# Fitting a minibinder to a quinone reductase surface

The site in question mixes aromatic and aliphatic side chains with charged ones, mostly on helices. A binder must cover the greasy patches without crowding them or stranding polar groups away from water. The target is a Lactobacillaceae protein annotated as an NADPH quinone reductase or zinc-dependent oxidoreductase, and the binder is a 71-residue, three-helix protein.

Target sequence: MAVASFSSALTSLLPLKYDIKVDAADTVIINGSTGFAGKLAIQVAKQLGVKNIIATGRNKEKLADVVNLGAAQSLDISGPEISTDNLTITGNVVVLDYLWGTPTEKILKNLIPSSPANLRQTIVVEIGAATGQNEISLPATALRTSGVQLRGMMTTNNLMNREKAARLLWTWLIAKKIHGDISTLSIENAAKSWFETSKNGIRSVITF

Starting binder: MRTYEEIKAKLRKEALKLKDILGEEGIDEFFEFLDKAYAKATPETKQAILNEMVVWMVILEELAEMKKARS

Co-folded model of the target and the binder:
């Protein structure tokens, strides 16, 4: 769905370019990379020039598939424990979090440096809660001693930034630098798809 | 500051360029539905609707330009 792809890709483009302004040398972790928005987030990070993209997911087979979208590394988060010791982390860290819940707790705990000499800026952007868990438990030391910041999407949702991001994303879709369904649709089908997707989106957030 | 009515007017203008595809009656029904949804929405949901309308405006503008360039 071209229009659904568009809105979902904005969830990564807005924080990475218009809030944090991620550096090409930084690390971007897509927490929950095997879902629709996560797959788009990998591709958006790649188009912004990020070299160290880490894809996480709870399904090993699907993780193997998403590495081909531009992730440099992957992390299986399905088990009771995870370790980031084998990951290469460069620069500052941005986590785009589509999962929340227990997987996010595990990622946060593993990002706490073992010494002050390894301290780096880490920004976790809460985007979704696909686990269905609305709350997490986080010790104060995970924030106080780690350099971790938790952010919402609120600062990236102003209308001017959304318009700029949407136009940039359109350019990537037309140039086929991001895989979306719009490149396979006629203008007629894309317009009709938009029309129905917009109505369904409004119905999903409005009680009539 | 952009308002709901300002953004809606631009969005409707772009949709009408595609009326051969969308149908003028369909466009009218959509904007009537949108008005009702916006009027009933909480302030938070009103902002979410505005956020999406700007994206829709870009999409329709670009589709209308592609249609024009094809002819």
């Amino acid at each position: 769905m071209a229009v659904a792809s568009f809105s979902s890709a904005l969830t990564s483009l807005l924080p990475l370019k218009y809030d944090i302004k991620v550096d090409a040398a930084d690390t971007v972790i897509i927490n929950g990379s095997t879902g629709f928005a996560g797959k788009l987030a990998i591709q958006v990070a790649k188009q912004l020039g990020v070299k160290n993209i880490i894809a996480t997911g709870r399904n090993k087979e699907k993780l193997a598939d998403v590495v081909n979208l531009g992730a440099a590394q992957s992390l299986d988060i399905s088990g009771p424990e995870i370790s980031t010791d084998n990951l290469t982390i460069t620069g500052n860290v941005v986590v785009l979090d589509y999962l929340w819940g227990t997987p996010t707790e595990k990622i946060l705990k593993n990002l706490i440096p073992s010494s002050p000499a390894n301290l780096r800026q880490t920004i976790v952007v809460e985007i979704g809660a696909a686990t269905g868990q609305n709350e997490i438990s986080l010790p104060a030391t995970a924030l106080r001693t780690s350099g971790v910041q938790l952010r919402g999407m609120m600062t990236t949702n102003n209308l001017m930034n959304r318009e700029k991001a949407a136009r940039l994303l359109w350019t990537w879709l037309i140039a086929k630098k991001i895989h979306g369904d719009i490149s396979t649709l006629s203008i007629e089908n894309a317009a009709k798809s938009w029309f129905e997707t917009s109505k369904n989106g409004i119905r999903s957030v409005i009680t009539f | 500051m952009r308002t709901y009515e300002e953004i809606k007017a631009k969005l409707r203008k772009e949709a009408l360029k595609l009326k051969d595809i969308l149908g003028e009656e369909g466009i009218d029904e959509f904007f009537e539905f949108l008005d009702k949804a916006y009027a009933k929405a909480t302030p938070e949901t009103k902002q979410a609707i505005l956020n999406e309308m700007v994206v829709w405006m870009v999409i329709l503008e670009e589709l209308a330009e592609m249609k024009k360039a094809r002819s």

All structures and binding effects here are computed predictions, not laboratory measurements. Each step makes substitutions in the reference, meaning the best design so far, and is compared with it.

## Step 1: V54W

Q: Binder V54, in helix 3, rests against target L159 and E163. If the V54W variant were built, would it beat the reference at binding?

A: Probably not; it is predicted to fall far short. No reliable bound arrangement emerges, which suggests that the space is too tight for an indole ring. V54 stays.

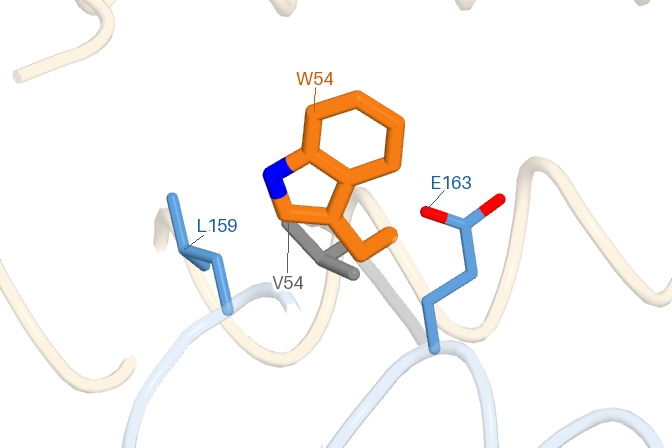
V54W beside target L159 and E163, with the old side chain gray, the new one orange and target residues blue. Here and below, any dashes link polar atoms that lie close in one sampled model; the text follows the consensus of the predictions, so the two can differ.

## Step 2: I27E and F30W

Q: In binder helix 2, I27 grazes target F195, while F30 lies against target W194, F195, S198 and K199. Is I27E with F30W an improvement or a regression?

A: A predicted regression. E27 still only grazes, W30 keeps target F195 and K199 but loses W194 and S198, and the binder shifts position. The larger ring may fit poorly, but either substitution could be responsible. Neither is kept.

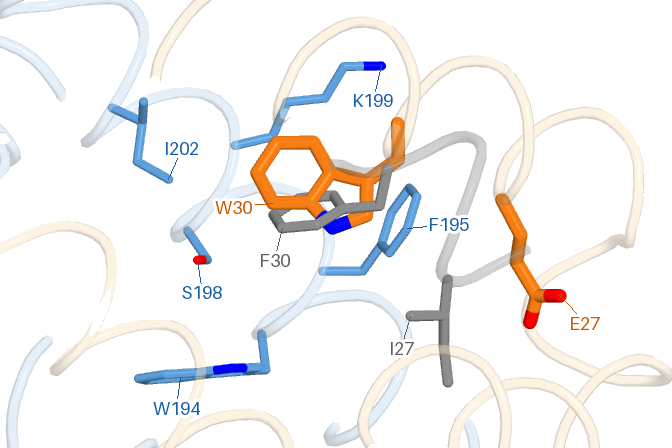
F30W and I27E with target W194, F195, S198, K199 and I202.

## Step 3: V58N

Q: Binder V58, in helix 3, nestles against target E163, A166 and R167. Does V58N make the binder stick better?

A: No, predicted binding is much worse, and the complex cannot be modelled with confidence. Valine probably covers target A166 and the carbon stems of its charged neighbours, where an amide would lose water for little return. V58 stays.

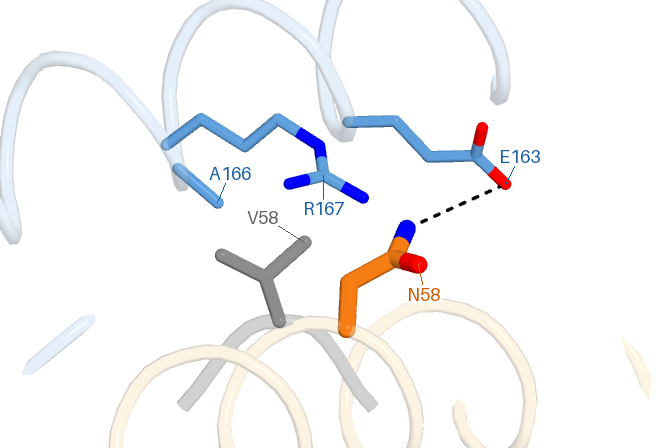
V58N with target E163, A166 and R167.

## Step 4: E62K

Q: Binder E62, in helix 3, forms a salt bridge with target R167 and leans on target W170. With E62K, would the binder hold on more firmly?

A: Yes, more firmly, by prediction. K62 still leans on target W170 but puts a positive charge near R167, and binder A37 loses target F208. Lysine can pair well with an aromatic ring, yet these contacts do not explain the gain. E62K enters the reference.

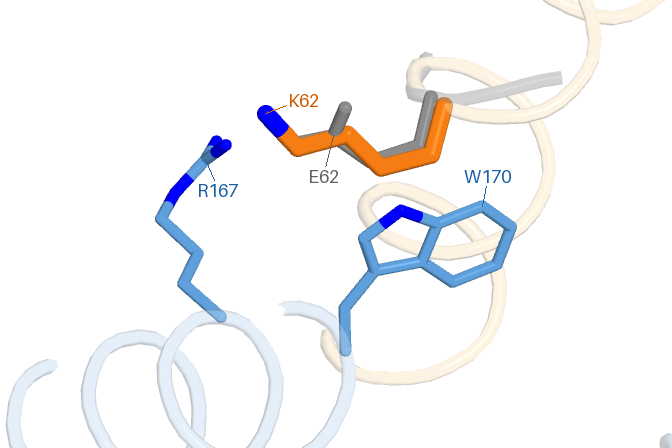
E62K with target R167 and W170.

## Step 5: L63P

Q: Binder L63, in helix 3, sits against target W170, A190 and A191. Does L63P improve recognition of the target?

A: No, predicted recognition worsens sharply, with no dependable binding mode. Proline removes leucine's reach and cannot donate a backbone hydrogen bond, so it probably distorts the main contact helix. L63 stays.

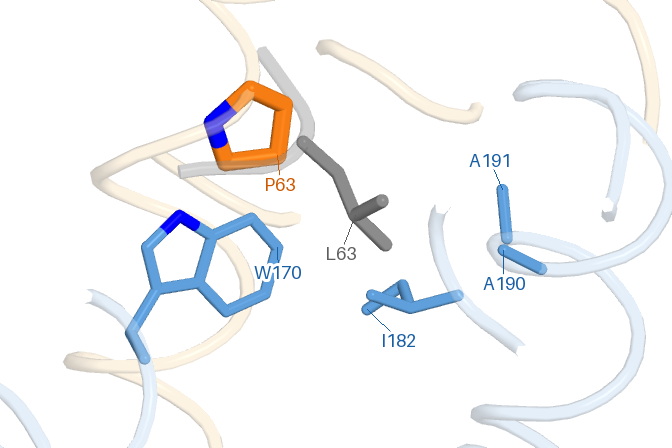
L63P, laid onto the earlier design's pose, with target W170, I182, A190 and A191.

## Step 6: V58E

Q: Binder V58 now contacts target A166 and R167. Would a V58E variant outdo the reference?

A: Probably not; it is expected to bind far worse, and no credible docking appears. Although target R167 offers an opposite charge, glutamate fares as badly as asparagine, suggesting that this spot needs a compact nonpolar group. V58 stays.

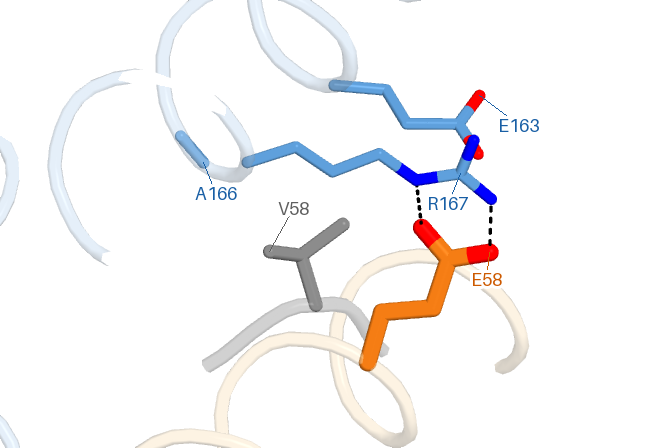
V58E with target E163, A166 and R167.

## Step 7: A37S and W56F

Q: Binder A37, in helix 2, brushes target I202 and I206. Binder W56, in helix 3, meets target W194, S198 and I202. Do A37S and W56F together mark an advance or a setback?

A: Neither; predicted binding is on par. S37 remains marginal, and F56 contacts target V3 and W194. Binder I27, I49 and E52 gain contacts while I21, L22 and F30 lose some, so the changes may cancel. The reference stands.

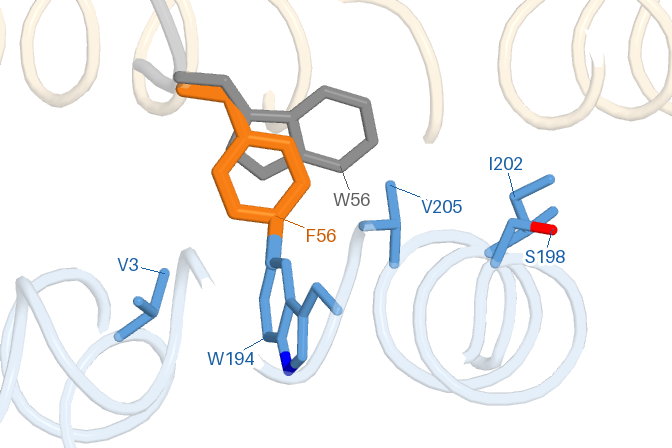
W56F with target V3, W194, S198, I202 and V205.

## Step 8: R70Q

Q: Binder R70, near the end of helix 3, touches target I187 and forms a salt bridge with target E188. Does R70Q help the binder stick?

A: No, predicted binding stays roughly where it was. Q70 keeps target I187 and gives up the bridge, which is probably worth little at an edge open to water. R70 stays.

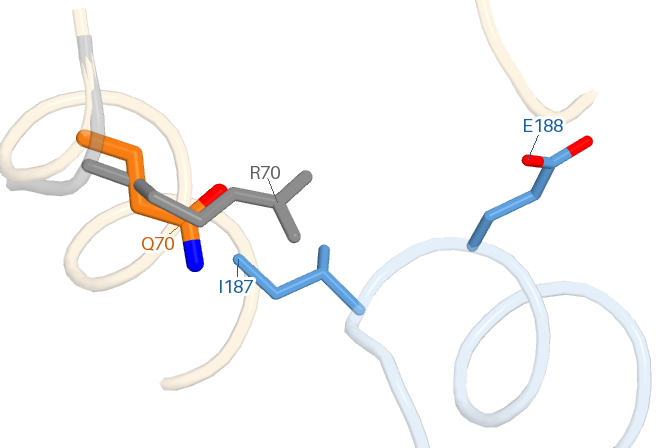
R70Q with target I187 and E188.

## Step 9: E52Q

Q: Binder E52, in helix 3, only skims target S7 and R162 in this reference. Would E52Q give a firmer hold?

A: No, the modelled hold is about as firm as before. Q52 hydrogen-bonds to target S7, so a similarly sized neutral amide seems an adequate stand-in for the acid. E52 stays.

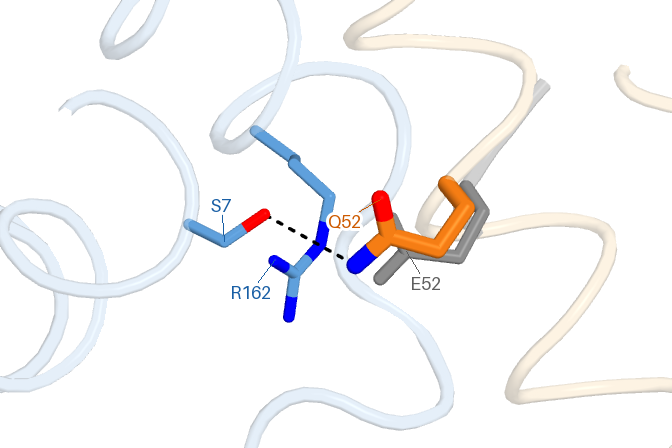
E52Q with target S7 and R162.

## Step 10: L22Y and W56F

Q: Binder L22, in helix 1, lies on target A191 and F195, and binder W56 on target W194, S198 and I202. Do L22Y and W56F confer better recognition?

A: Yes, predicted recognition improves. Y22 contacts target K192 and F195, and F56 meets target A191, W194 and F195. Binder A15 and I27 also reach target F195, though some contacts elsewhere are lost. Fuller packing around that ring may help, but this step cannot divide the credit. Both substitutions enter the reference.

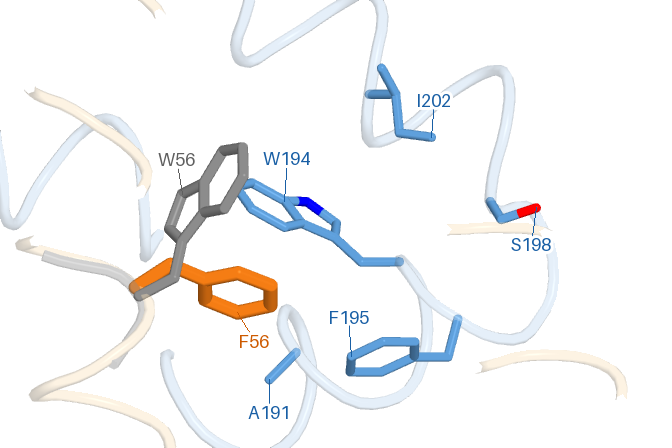
W56F with target A191, W194, F195, S198 and I202.

## Step 11: V55L

Q: Binder V55, in helix 3, touches target F6. If V55L were made, would it surpass the reference?

A: Probably not; it is predicted to fall short. L55 reaches target F6, S7 and L10, while binder F33 loses target I202. The longer side chain may nudge the binder out of its best fit, so touching more need not help. V55 stays.

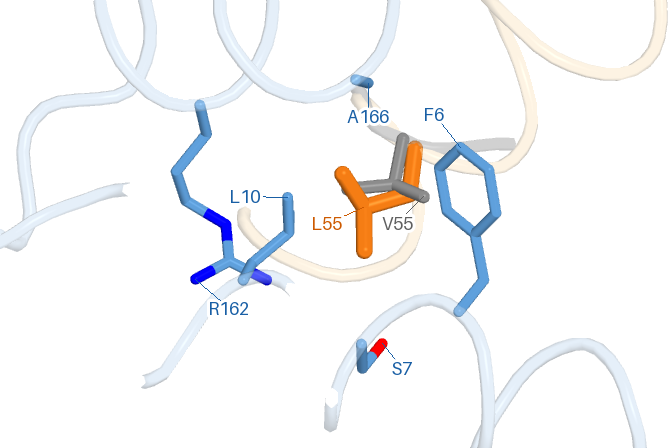
V55L with target F6, S7, L10, R162 and A166.

## Step 12: M66H

Q: Binder M66, late in helix 3, lies across target W170 and T184. Is M66H a gain or a loss for binding?

A: A predicted loss. H66 makes no lasting contact with the target. Flexible, nonpolar methionine probably follows this surface better than a shorter, polar ring can. M66 stays.

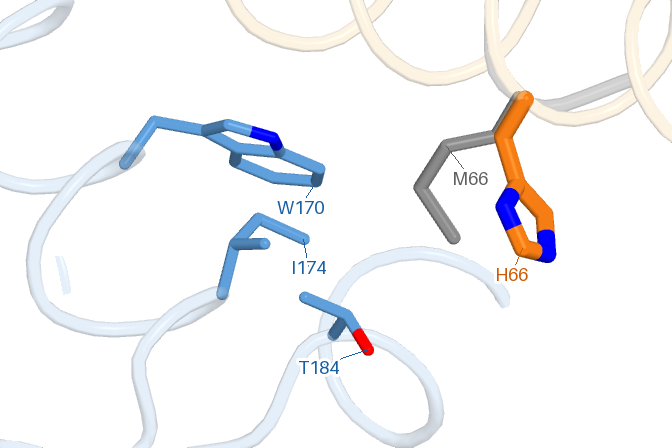
M66H with target W170, I174 and T184.

## Step 13: E52A

Q: In the current reference, binder E52 hydrogen-bonds to target S7, forms a salt bridge with target R162 and touches target V205. Does E52A make the binder stick better?

A: No, it makes predicted binding worse. A52 scarcely reaches target S7 and I206. Binder N51 also loses target R162, and new contacts from binder I7, K10 and Q47 do not compensate. Since glutamine was tolerated earlier, length and hydrogen bonding probably matter more than charge. E52 stays.

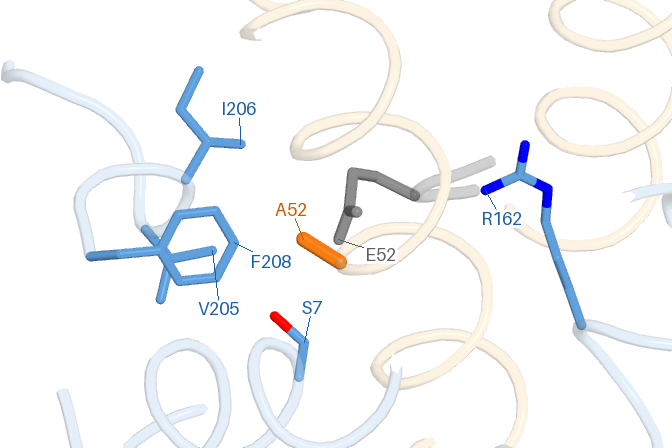
E52A with target S7, R162, V205, I206 and F208.

## Step 14: L50I

Q: Binder L50, in helix 3, rests on target L159. With L50I, would the grip be firmer?

A: No, the predicted grip is about the same. I50 keeps that contact, and binder L34 picks up target I206. The two isomers apparently offer equivalent nonpolar surface. L50 stays.

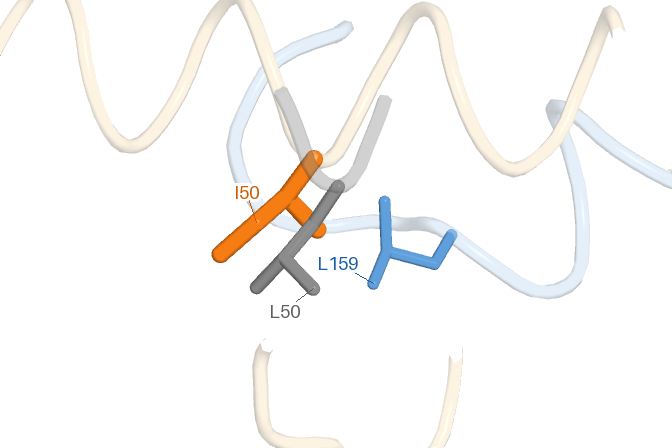
L50I with target L159.

## Step 15: L50S

Q: Does L50S, which puts a small polar group where the binder's leucine meets target L159, improve recognition?

A: No; predicted recognition is essentially unaffected. S50 still touches target L159, although binder I49 loses target I206 and binder F56 loses target F195. With both isoleucine and serine tolerated, this position probably contributes little. L50 stays.

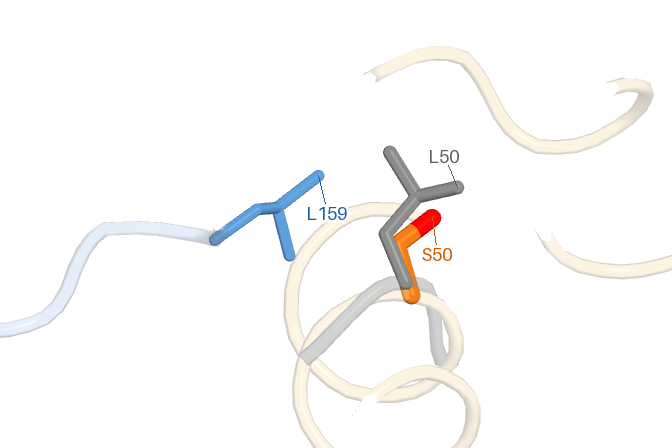
L50S with target L159.

## Step 16: I59T and M66N

Q: In binder helix 3, I59 contacts target V3, F6 and I187, and M66 covers target W170 and T184. Would I59T with M66N beat the reference?

A: Probably not; it is expected to bind less well. T59 leaves its old partners for target A191 and W170, hydrogen-bonding to the latter, while N66 only brushes target I187 and E188. Lost nonpolar packing is a plausible cause, but the blame cannot be split. Neither is kept.

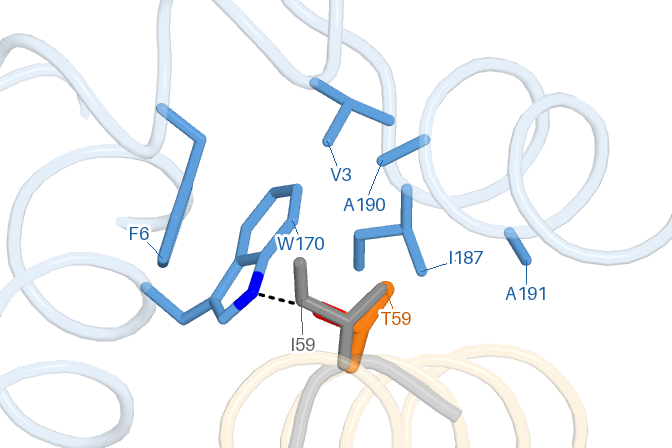
I59T with target V3, F6, W170, I187, A190 and A191.

## Step 17: F56W

Q: Binder F56 sits against target A191, W194 and F195. Is F56W, which restores tryptophan while keeping binder Y22, an improvement or a regression?

A: A predicted improvement. W56 contacts target V3, A191 and W194. Binder L11 gains target W194, and Y22 hydrogen-bonds to the backbone of target A191, though a few other contacts lapse. The larger ring probably fills this space better. F56W is kept, leaving L22Y as the only difference from the step 4 design, which points to tyrosine as the useful change in step 10.

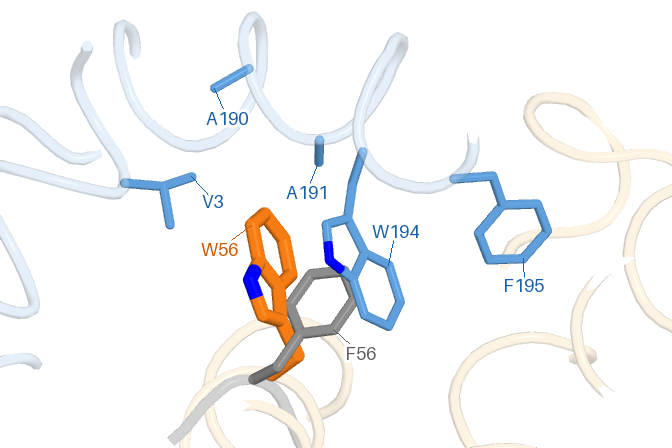
F56W with target V3, A190, A191, W194 and F195.

## The resulting design

The best design carries L22Y and E62K. It is predicted to bind far better than the starting binder, with a confidently modelled interface.

Final binder: MRTYEEIKAKLRKEALKLKDIYGEEGIDEFFEFLDKAYAKATPETKQAILNEMVVWMVILEKLAEMKKARS

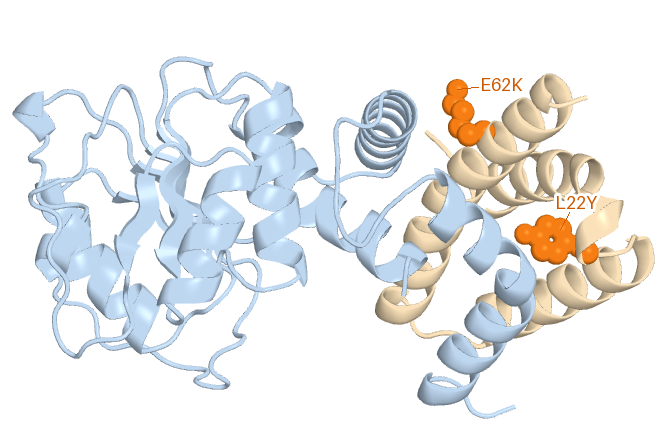
The whole final complex, with the target pale blue, the binder pale orange and side chains that differ from the start as orange spheres.

## What this target wants

The predictions favor an unbroken helix 3 carrying compact nonpolar side chains: binder V54 against target L159, V55 against F6 and V58 against A166. Further along, they favor keeping binder L63 and M66 on target W170 and, less certainly, binder I59 on target F6.

Around target A191, W194 and F195, aromatics are favored: tyrosine at binder 22 and, alongside it, tryptophan at 56. Binder F30 also packs here, though it was never changed alone. Binder 52 appears to need a long hydrogen-bonding side chain; in the final model it bonds to target W194 and S198. Lysine is favored over glutamate at binder 62, for reasons the contacts leave unclear, while binder 50 and 70 tolerate the changes tried.

The predictions argue against extra bulk at binder 54 or 55, polar groups at 58 or 66, alanine at 52 and proline at 63.